User: The target is polymer-forming cytoskeletal protein.

Target sequence: MNTIIINGQRFNTSGNNISVTNNQVIVDGKVVQGNLSGIVEVKFEGDLASLKCNGSATVNGNVFGSVNAGGSVDCGDVGKNIDAGGSVTCGFVGGNIDAGGSVRYKK

Starting nanobody, numbered sequentially: DVQLVESGGGLVQPGGSLRLSCAASGFTSSLRNMGWFRQAPGKEREFIGGIFVKIGSTYYAVSVKGRFTISRDNSKNTLYLQMNSLRPEDTAVYYCAAATSLSAGDNGDADYWGQGTLVTVSS

Co-folded model of the target and the binder:
Amino acid sequence: MNTIIINGQRFNTSGNNISVTNNQVIVDGKVVQGNLSGIVEVKFEGDLASLKCNGSATVNGNVFGSVNAGGSVDCGDVGKNIDAGGSVTCGFVGGNIDAGGSVRYKK
Amino acid sequence: DVQLVESGGGLVQPGGSLRLSCAASGFTSSLRNMGWFRQAPGKEREFIGGIFVKIGSTYYAVSVKGRFTISRDNSKNTLYLQMNSLRPEDTAVYYCAAATSLSAGDNGDADYWGQGTLVTVSS
Repeated sequence: MNTIIINGQRFNTSGNNISVTNNQVIVDGKVVQGNLSGIVEVKFEGDLASLKCNGSATVNGNVFGSVNAGGSVDCGDVGKNIDAGGSVTCGFVGGNIDAGGSVRYKK
Repeated sequence: DVQLVESGGGLVQPGGSLRLSCAASGFTSSLRNMGWFRQAPGKEREFIGGIFVKIGSTYYAVSVKGRFTISRDNSKNTLYLQMNSLRPEDTAVYYCAAATSLSAGDNGDADYWGQGTLVTVSS
């Protein structure tokens, strides 16, 4: 069971493909939270298929695909790209990093 | 373009093992990562695990950690999934997936998908 924290609210899920779209949180293609407003921040414990949100993202784990965040990103290894409005702290990235702030590598 | 073809699916008893293969062909020098997804009947597609091609690191979803092992034969551009201690809930179509350096913009999880191979775990 993975832990996801969305704007400080804790959820447990078995899903690992996370998208925040149109004020909704979608996990593995299913809406698990609606009626969100403003900037949505995501924290995730575990490995993900991908992550998209309009706020900052923290993933204690690796990402197969891409991470898209409107704010900063802190994560492990990423298979594709990181696109962040703020700073990025990450491991290995297979693709590109597009950050509005600084980029720091773990190891 | 890259083509992915899975093989090795079939019927197996609970507690058994299977090894799936995914042969990659075409413009394989562009591959950044490869991995496995599965979709059980009536369920959403689930990410199982992957391998970062350049550094060789593997990682797994919690549901399969300790039971499944991903490996890759660089000389043959073939990805493997070794599945042990299989359970009826592992019954699904298993998809090979890959991401490349040629993808414009961000598209989420994968750029290329195989056709899938069916694994059925039943007595």

Advisor: All structures and binding effects here are computed predictions, not measurements.

User: Hypothetically, would Ile55Leu make this nanobody worse or better at binding?

Advisor: Worse, by prediction, so the starting design remains the baseline. Ile55 in CDR2 rests against target Phe92. The mutant cannot be placed reliably, so contacts cannot explain the loss.

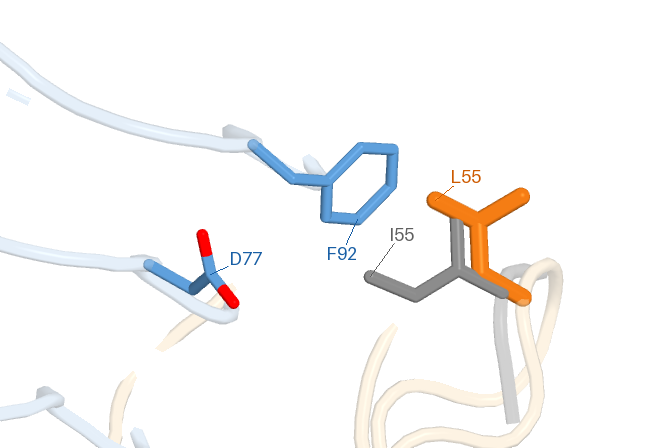
Ile55Leu overlaid on the baseline pose, with the old side chain gray, the new one orange, and target Asp77 and Phe92 blue. Here and below, any dashes link polar atoms that lie close in one sampled model; some don't hold up in repeat predictions, and the text doesn't count them.

User: Tell me whether Ile55Arg affects binding.

Advisor: It seems to: predicted binding improves. Arginine keeps the contact with target Phe92 and adds a salt bridge to target Asp77, which probably outweighs binder Lys54 leaving that ring. This mutant becomes the baseline.

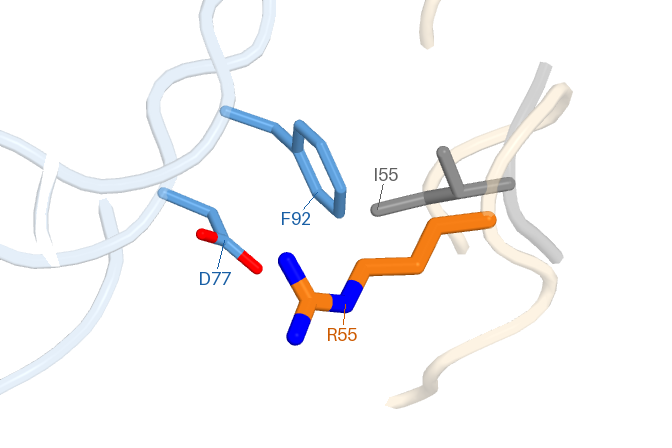
Ile55Arg beside target Asp77 and Phe92.

User: Classify binding after Tyr59Ser as increased, decreased, or unchanged.

Advisor: Greatly increased in the prediction, and the mutation is kept. In CDR2, Tyr59 lies against target Asp47, Asn62 and Phe64; serine retains only Asp47. However, binder Phe52 now reaches target Phe64, while binder Arg55 packs against target Asp77 and binder Ser57 hydrogen-bonds to it. Removing bulk may let the loop settle closer.

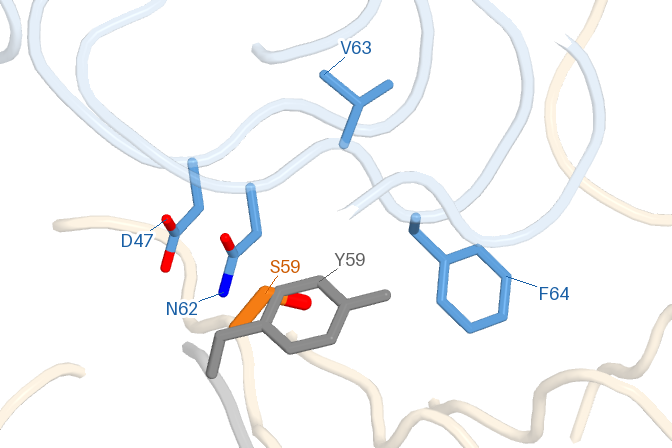
Tyr59Ser with target Asp47, Asn62, Val63 and Phe64.

User: Characterise the effect of reverting with Arg55Ile.

Advisor: Neutral: modelled binding is about the same, and Arg55 stays. Isoleucine keeps target Phe92 but gives up target Asp77. Two new links may compensate: a backbone hydrogen bond from binder Phe47 to target Asn16, and a salt bridge from binder Asp106 to target Lys80.

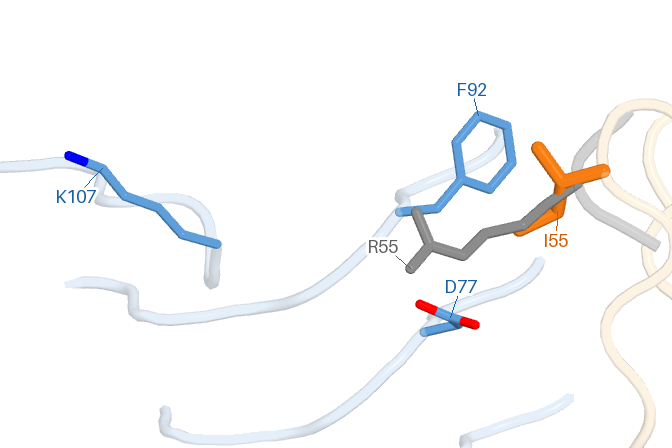
Arg55Ile near target Asp77 and Phe92.

User: Would Phe52Ile make binding worse or better?

Advisor: Better, as computed, so it joins the baseline. This CDR2 residue keeps target Asp77, Val78 and Gly79, and trades target Asn62, Val63 and Phe64 for Phe92. A compact, branched hydrophobic side chain may fit this patch more comfortably than a ring.

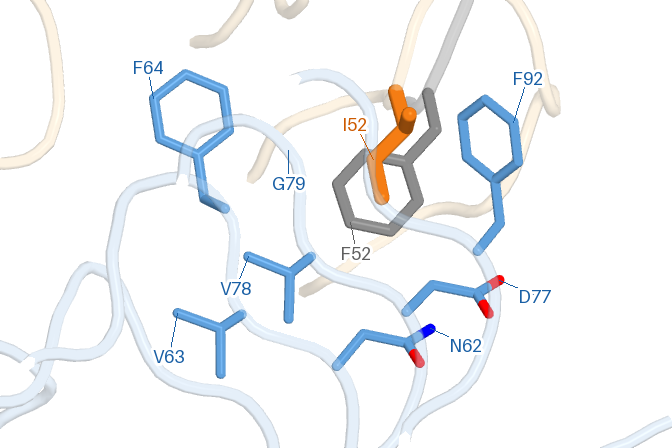
Phe52Ile among target Asn62 to Phe64, Asp77 to Gly79, and Phe92.

User: Tell me whether Arg55Ile affects binding on this baseline.

Advisor: It seems to: predicted binding weakens sharply, so Arg55 stays. Isoleucine loses target Phe92 and the salt bridge, merely grazing target Asp77. The same mutation is tolerated alongside binder Phe52, suggesting that the loop depends more on arginine once Ile52 is present.

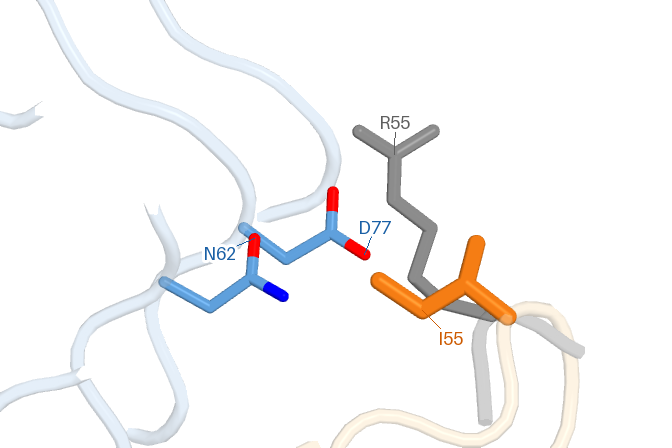
Arg55Ile near target Asn62 and Asp77, with the baseline overlaid on the mutant's pose.

User: Classify the effect of Asp109Glu.

Advisor: Essentially unchanged in the prediction, so Asp109 remains. Either acid at this CDR3 position hydrogen-bonds to target Asn17 and touches target Ala49 and Phe64, so the extra length apparently adds nothing.

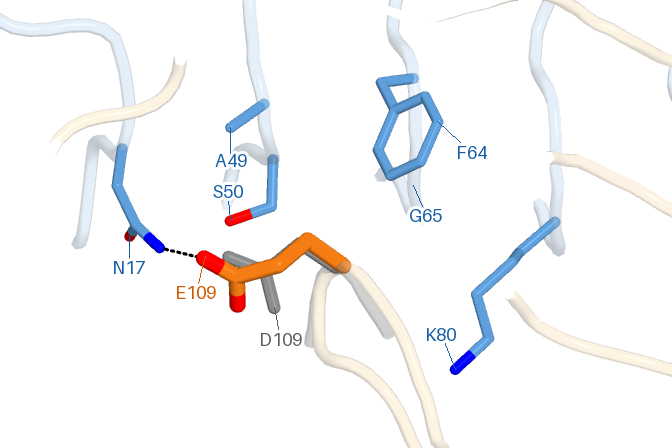
Asp109Glu with target Asn17, Ala49 and Phe64.

User: Characterise the effect of Ser101Gln.

Advisor: Neutral: expected binding hardly moves, and the baseline stands. Ser101 in CDR3 has no consistent partner, and the longer glutamine only brushes target Gly94.

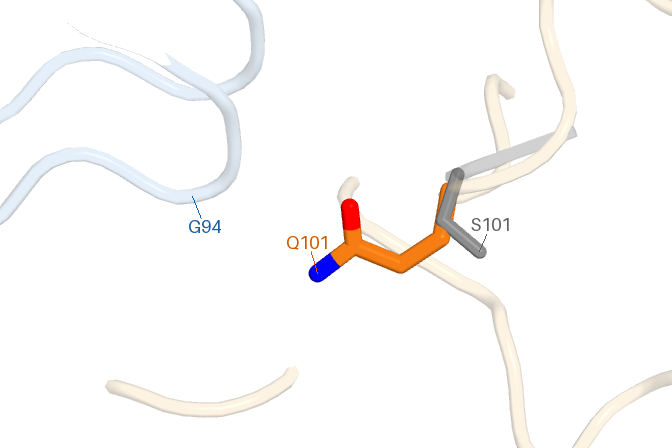
Ser101Gln near target Gly94.

User: Hypothetically, would Asn33Thr be worse or better?

Advisor: Neither, by prediction, so Asn33 stays. Both side chains at this CDR1 position touch target Phe64 and hydrogen-bond to its backbone, which probably explains the tolerance. Threonine also reaches target Gly79, without evident benefit.

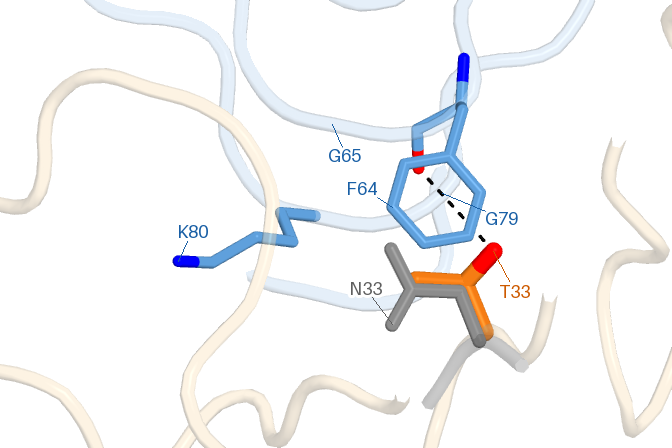
Asn33Thr beside target Phe64 and Gly79.

User: Tell me whether Ser59Arg affects binding.

Advisor: It seems to: computed binding is far weaker, and Ser59 is retained. Serine sits against target Asp47, whereas the mutant has no dependable pose to inspect. Arginine could in principle pair with that acid, but its result and tyrosine's both suggest limited room.

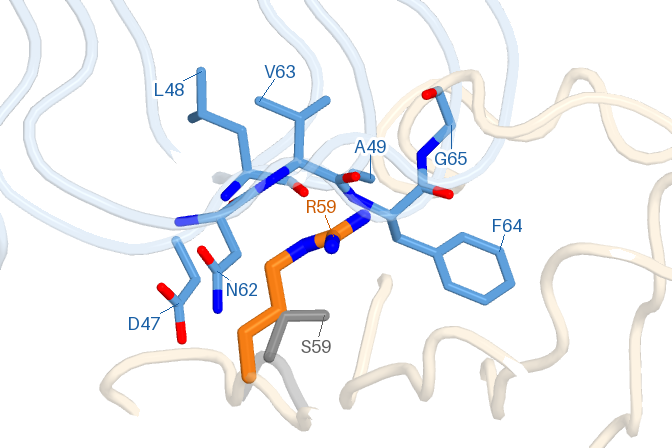
Ser59Arg overlaid on the baseline pose, near target Asp47, Asn62 and Phe64.

User: Is binding increased, decreased, or unchanged with Arg32Thr?

Advisor: About unchanged, as modelled, so Arg32 remains. This CDR1 arginine hydrogen-bonds to target Asn81 and lies along target Gly94 and Gly95. Threonine keeps Gly94 and bonds to the backbone of target Gly79 instead, apparently an even trade.

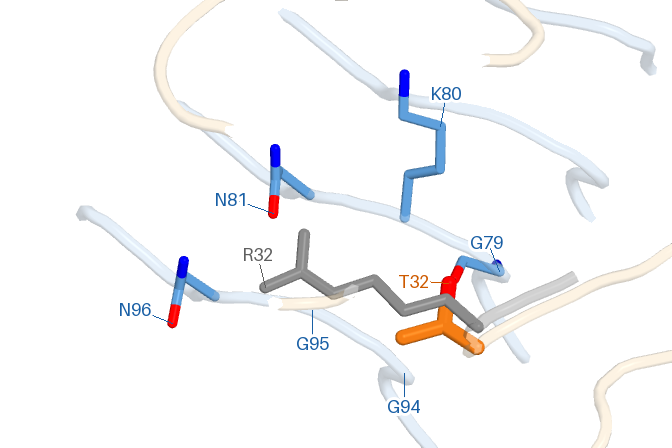
Arg32Thr with target Gly79, Asn81, Gly94 and Gly95.

User: Characterise the effect of Thr58Ile.

Advisor: Neutral: predicted binding is much the same, and Thr58 stays. Its backbone hydrogen bond from CDR2 to target Asn62 gives way to glancing contacts with target Asp47 and Asn62, so that bond seems dispensable.

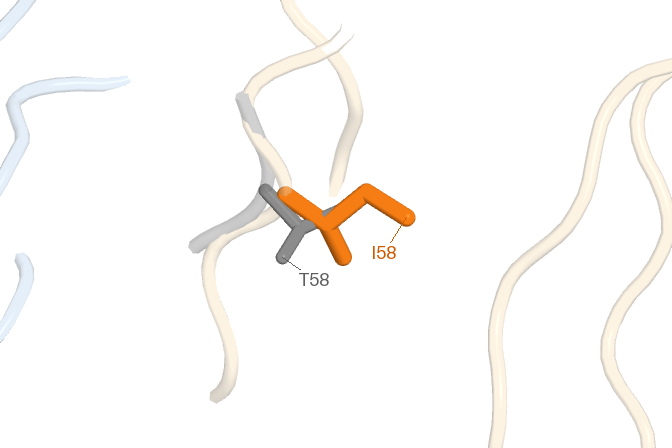
Thr58Ile, with no target residue close enough to draw.

User: Would Ile52Gln make binding worse or better?

Advisor: Much worse, by prediction, so Ile52 stays. Glutamine still touches target Asp77 and hydrogen-bonds to the backbone of target Val78, but loses the packing against target Val78, Gly79 and Phe92. A polar bond seems a poor substitute for that hydrophobic fit. Hydrogen bonds to target Asn17 and Asn81 also disappear elsewhere.

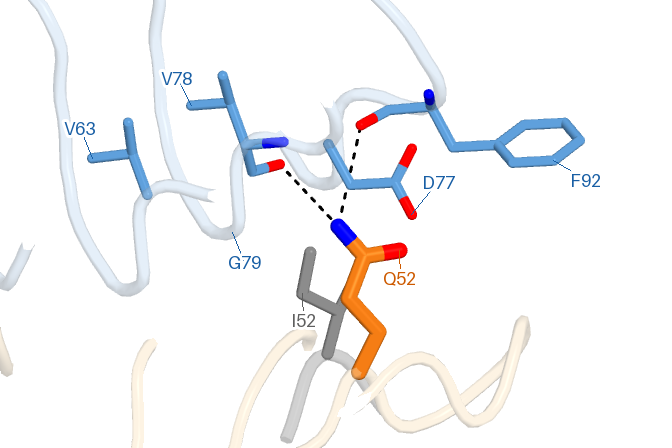
Ile52Gln with target Asp77, Val78, Gly79 and Phe92.

User: Tell me whether Met34Trp affects binding.

Advisor: It seems to: modelled binding improves, and Trp34 enters the baseline. Old and new residues at this CDR1 position only skim target Phe64, so direct contact does not explain the gain. The larger ring may adjust the nanobody's shape: hydrogen bonds appear from the binder's Phe47 backbone to target Asn16 and from binder Asn107 to target Asn68, although binder Arg32 loses its bond to target Asn81.

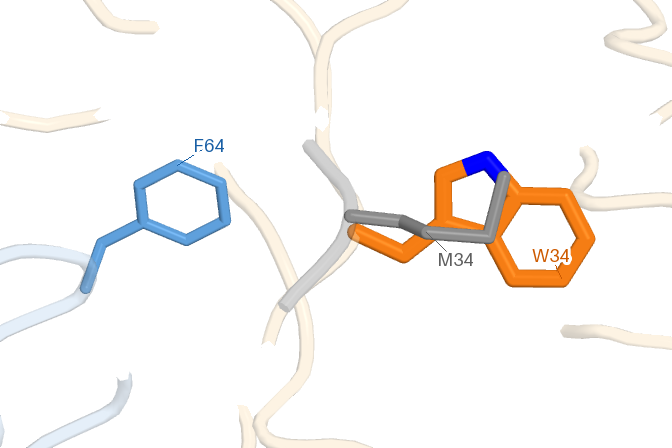
Met34Trp near target Phe64.

User: Classify the effect of Ile52Tyr.

Advisor: Predicted binding is greatly decreased, and Ile52 is retained. Tyrosine adds contacts with target Asn62, Val63 and Phe64, hydrogen-bonding to the backbone of the latter two, but loses target Phe92. Binder Ser57 also stops packing against target Asp77, and binder Thr58 loses its bond to target Asn62. The bulky ring may displace CDR2 despite its own added contacts.

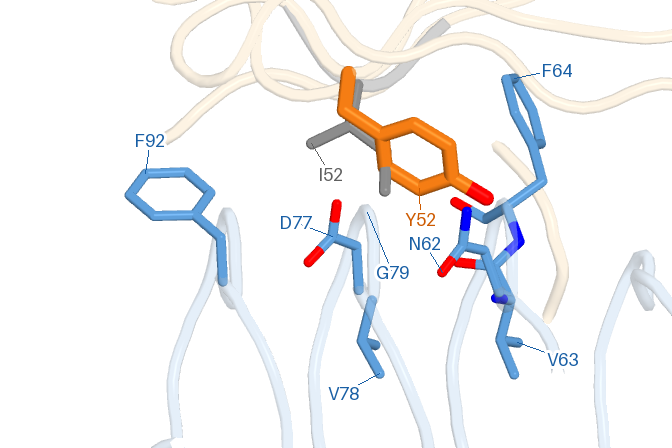
Ile52Tyr among target Asn62 to Phe64, Asp77 to Gly79, and Phe92.

User: Characterise the effect of Gly35Ile.

Advisor: Unfavourable: computed binding suffers badly, so Gly35 stays. This CDR1 glycine hardly reaches target Phe64. Isoleucine packs against it, but binder Asn33 and Phe37 cease to, and binder Phe47 loses its bond to target Asn16. Glycine probably leaves space that the target's ring needs.

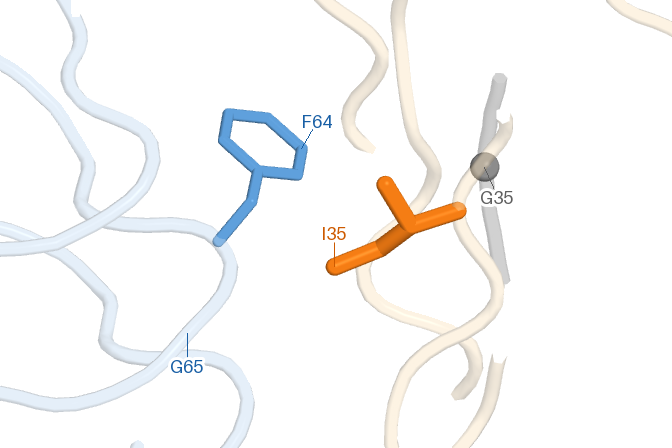
Gly35Ile beside target Phe64 and Gly65.

User: Hypothetically, would Asn33Glu be worse or better?

Advisor: Far worse, by prediction, leaving the baseline as it is. Glutamate touches target Phe64, Gly79 and Lys80, but forms no salt bridge and loses the hydrogen bond to the Phe64 backbone. Asparagine and threonine can both donate a hydrogen bond, whereas charged glutamate cannot, which may explain the difference.

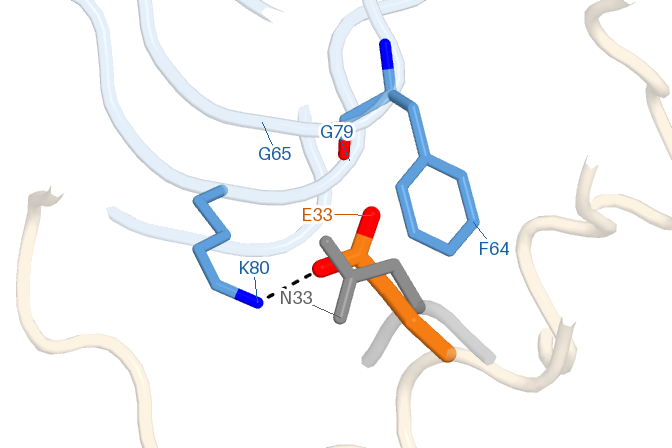
Asn33Glu with target Phe64, Gly79 and Lys80.

User: Which design is best overall?

Advisor: The one carrying Met34Trp, Phe52Ile, Ile55Arg and Tyr59Ser, which has a confidently modelled interface and is predicted to bind far better than the start.

Its sequence: DVQLVESGGGLVQPGGSLRLSCAASGFTSSLRNWGWFRQAPGKEREFIGGIIVKRGSTSYAVSVKGRFTISRDNSKNTLYLQMNSLRPEDTAVYYCAAATSLSAGDNGDADYWGQGTLVTVSS

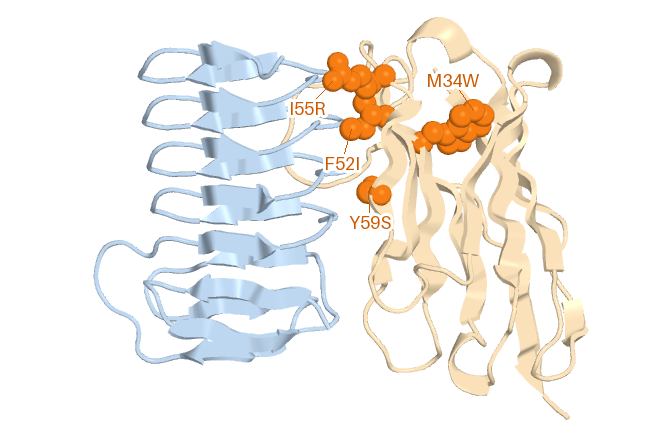
The final complex, with the target pale blue, the binder pale orange and the mutated side chains as orange spheres.

User: What does this target want from a binder?

Advisor: The predictions favour a close-fitting CDR2: a compact hydrophobic residue at 52 against target Asp77 to Gly79 and Phe92, arginine at 55 to pair with target Asp77, and a small residue at 59 beside target Asp47.

Around target Phe64, which binder framework residues Phe37 and Phe47 also contact, they favour a hydrogen-bond donor at 33, glycine at 35 and, probably indirectly, tryptophan at 34. In CDR3, Gly108 pairs backbones with target Ser66 and Asp111 forms a salt bridge with target Lys80, though no mutant tests either. Binder positions 32, 58, 101 and 109 each tolerate the one substitution tried.

The predictions argue against bulk at 35 or 59, an aromatic ring or glutamine at 52, glutamate at 33, and giving up Arg55 when Ile52 is present.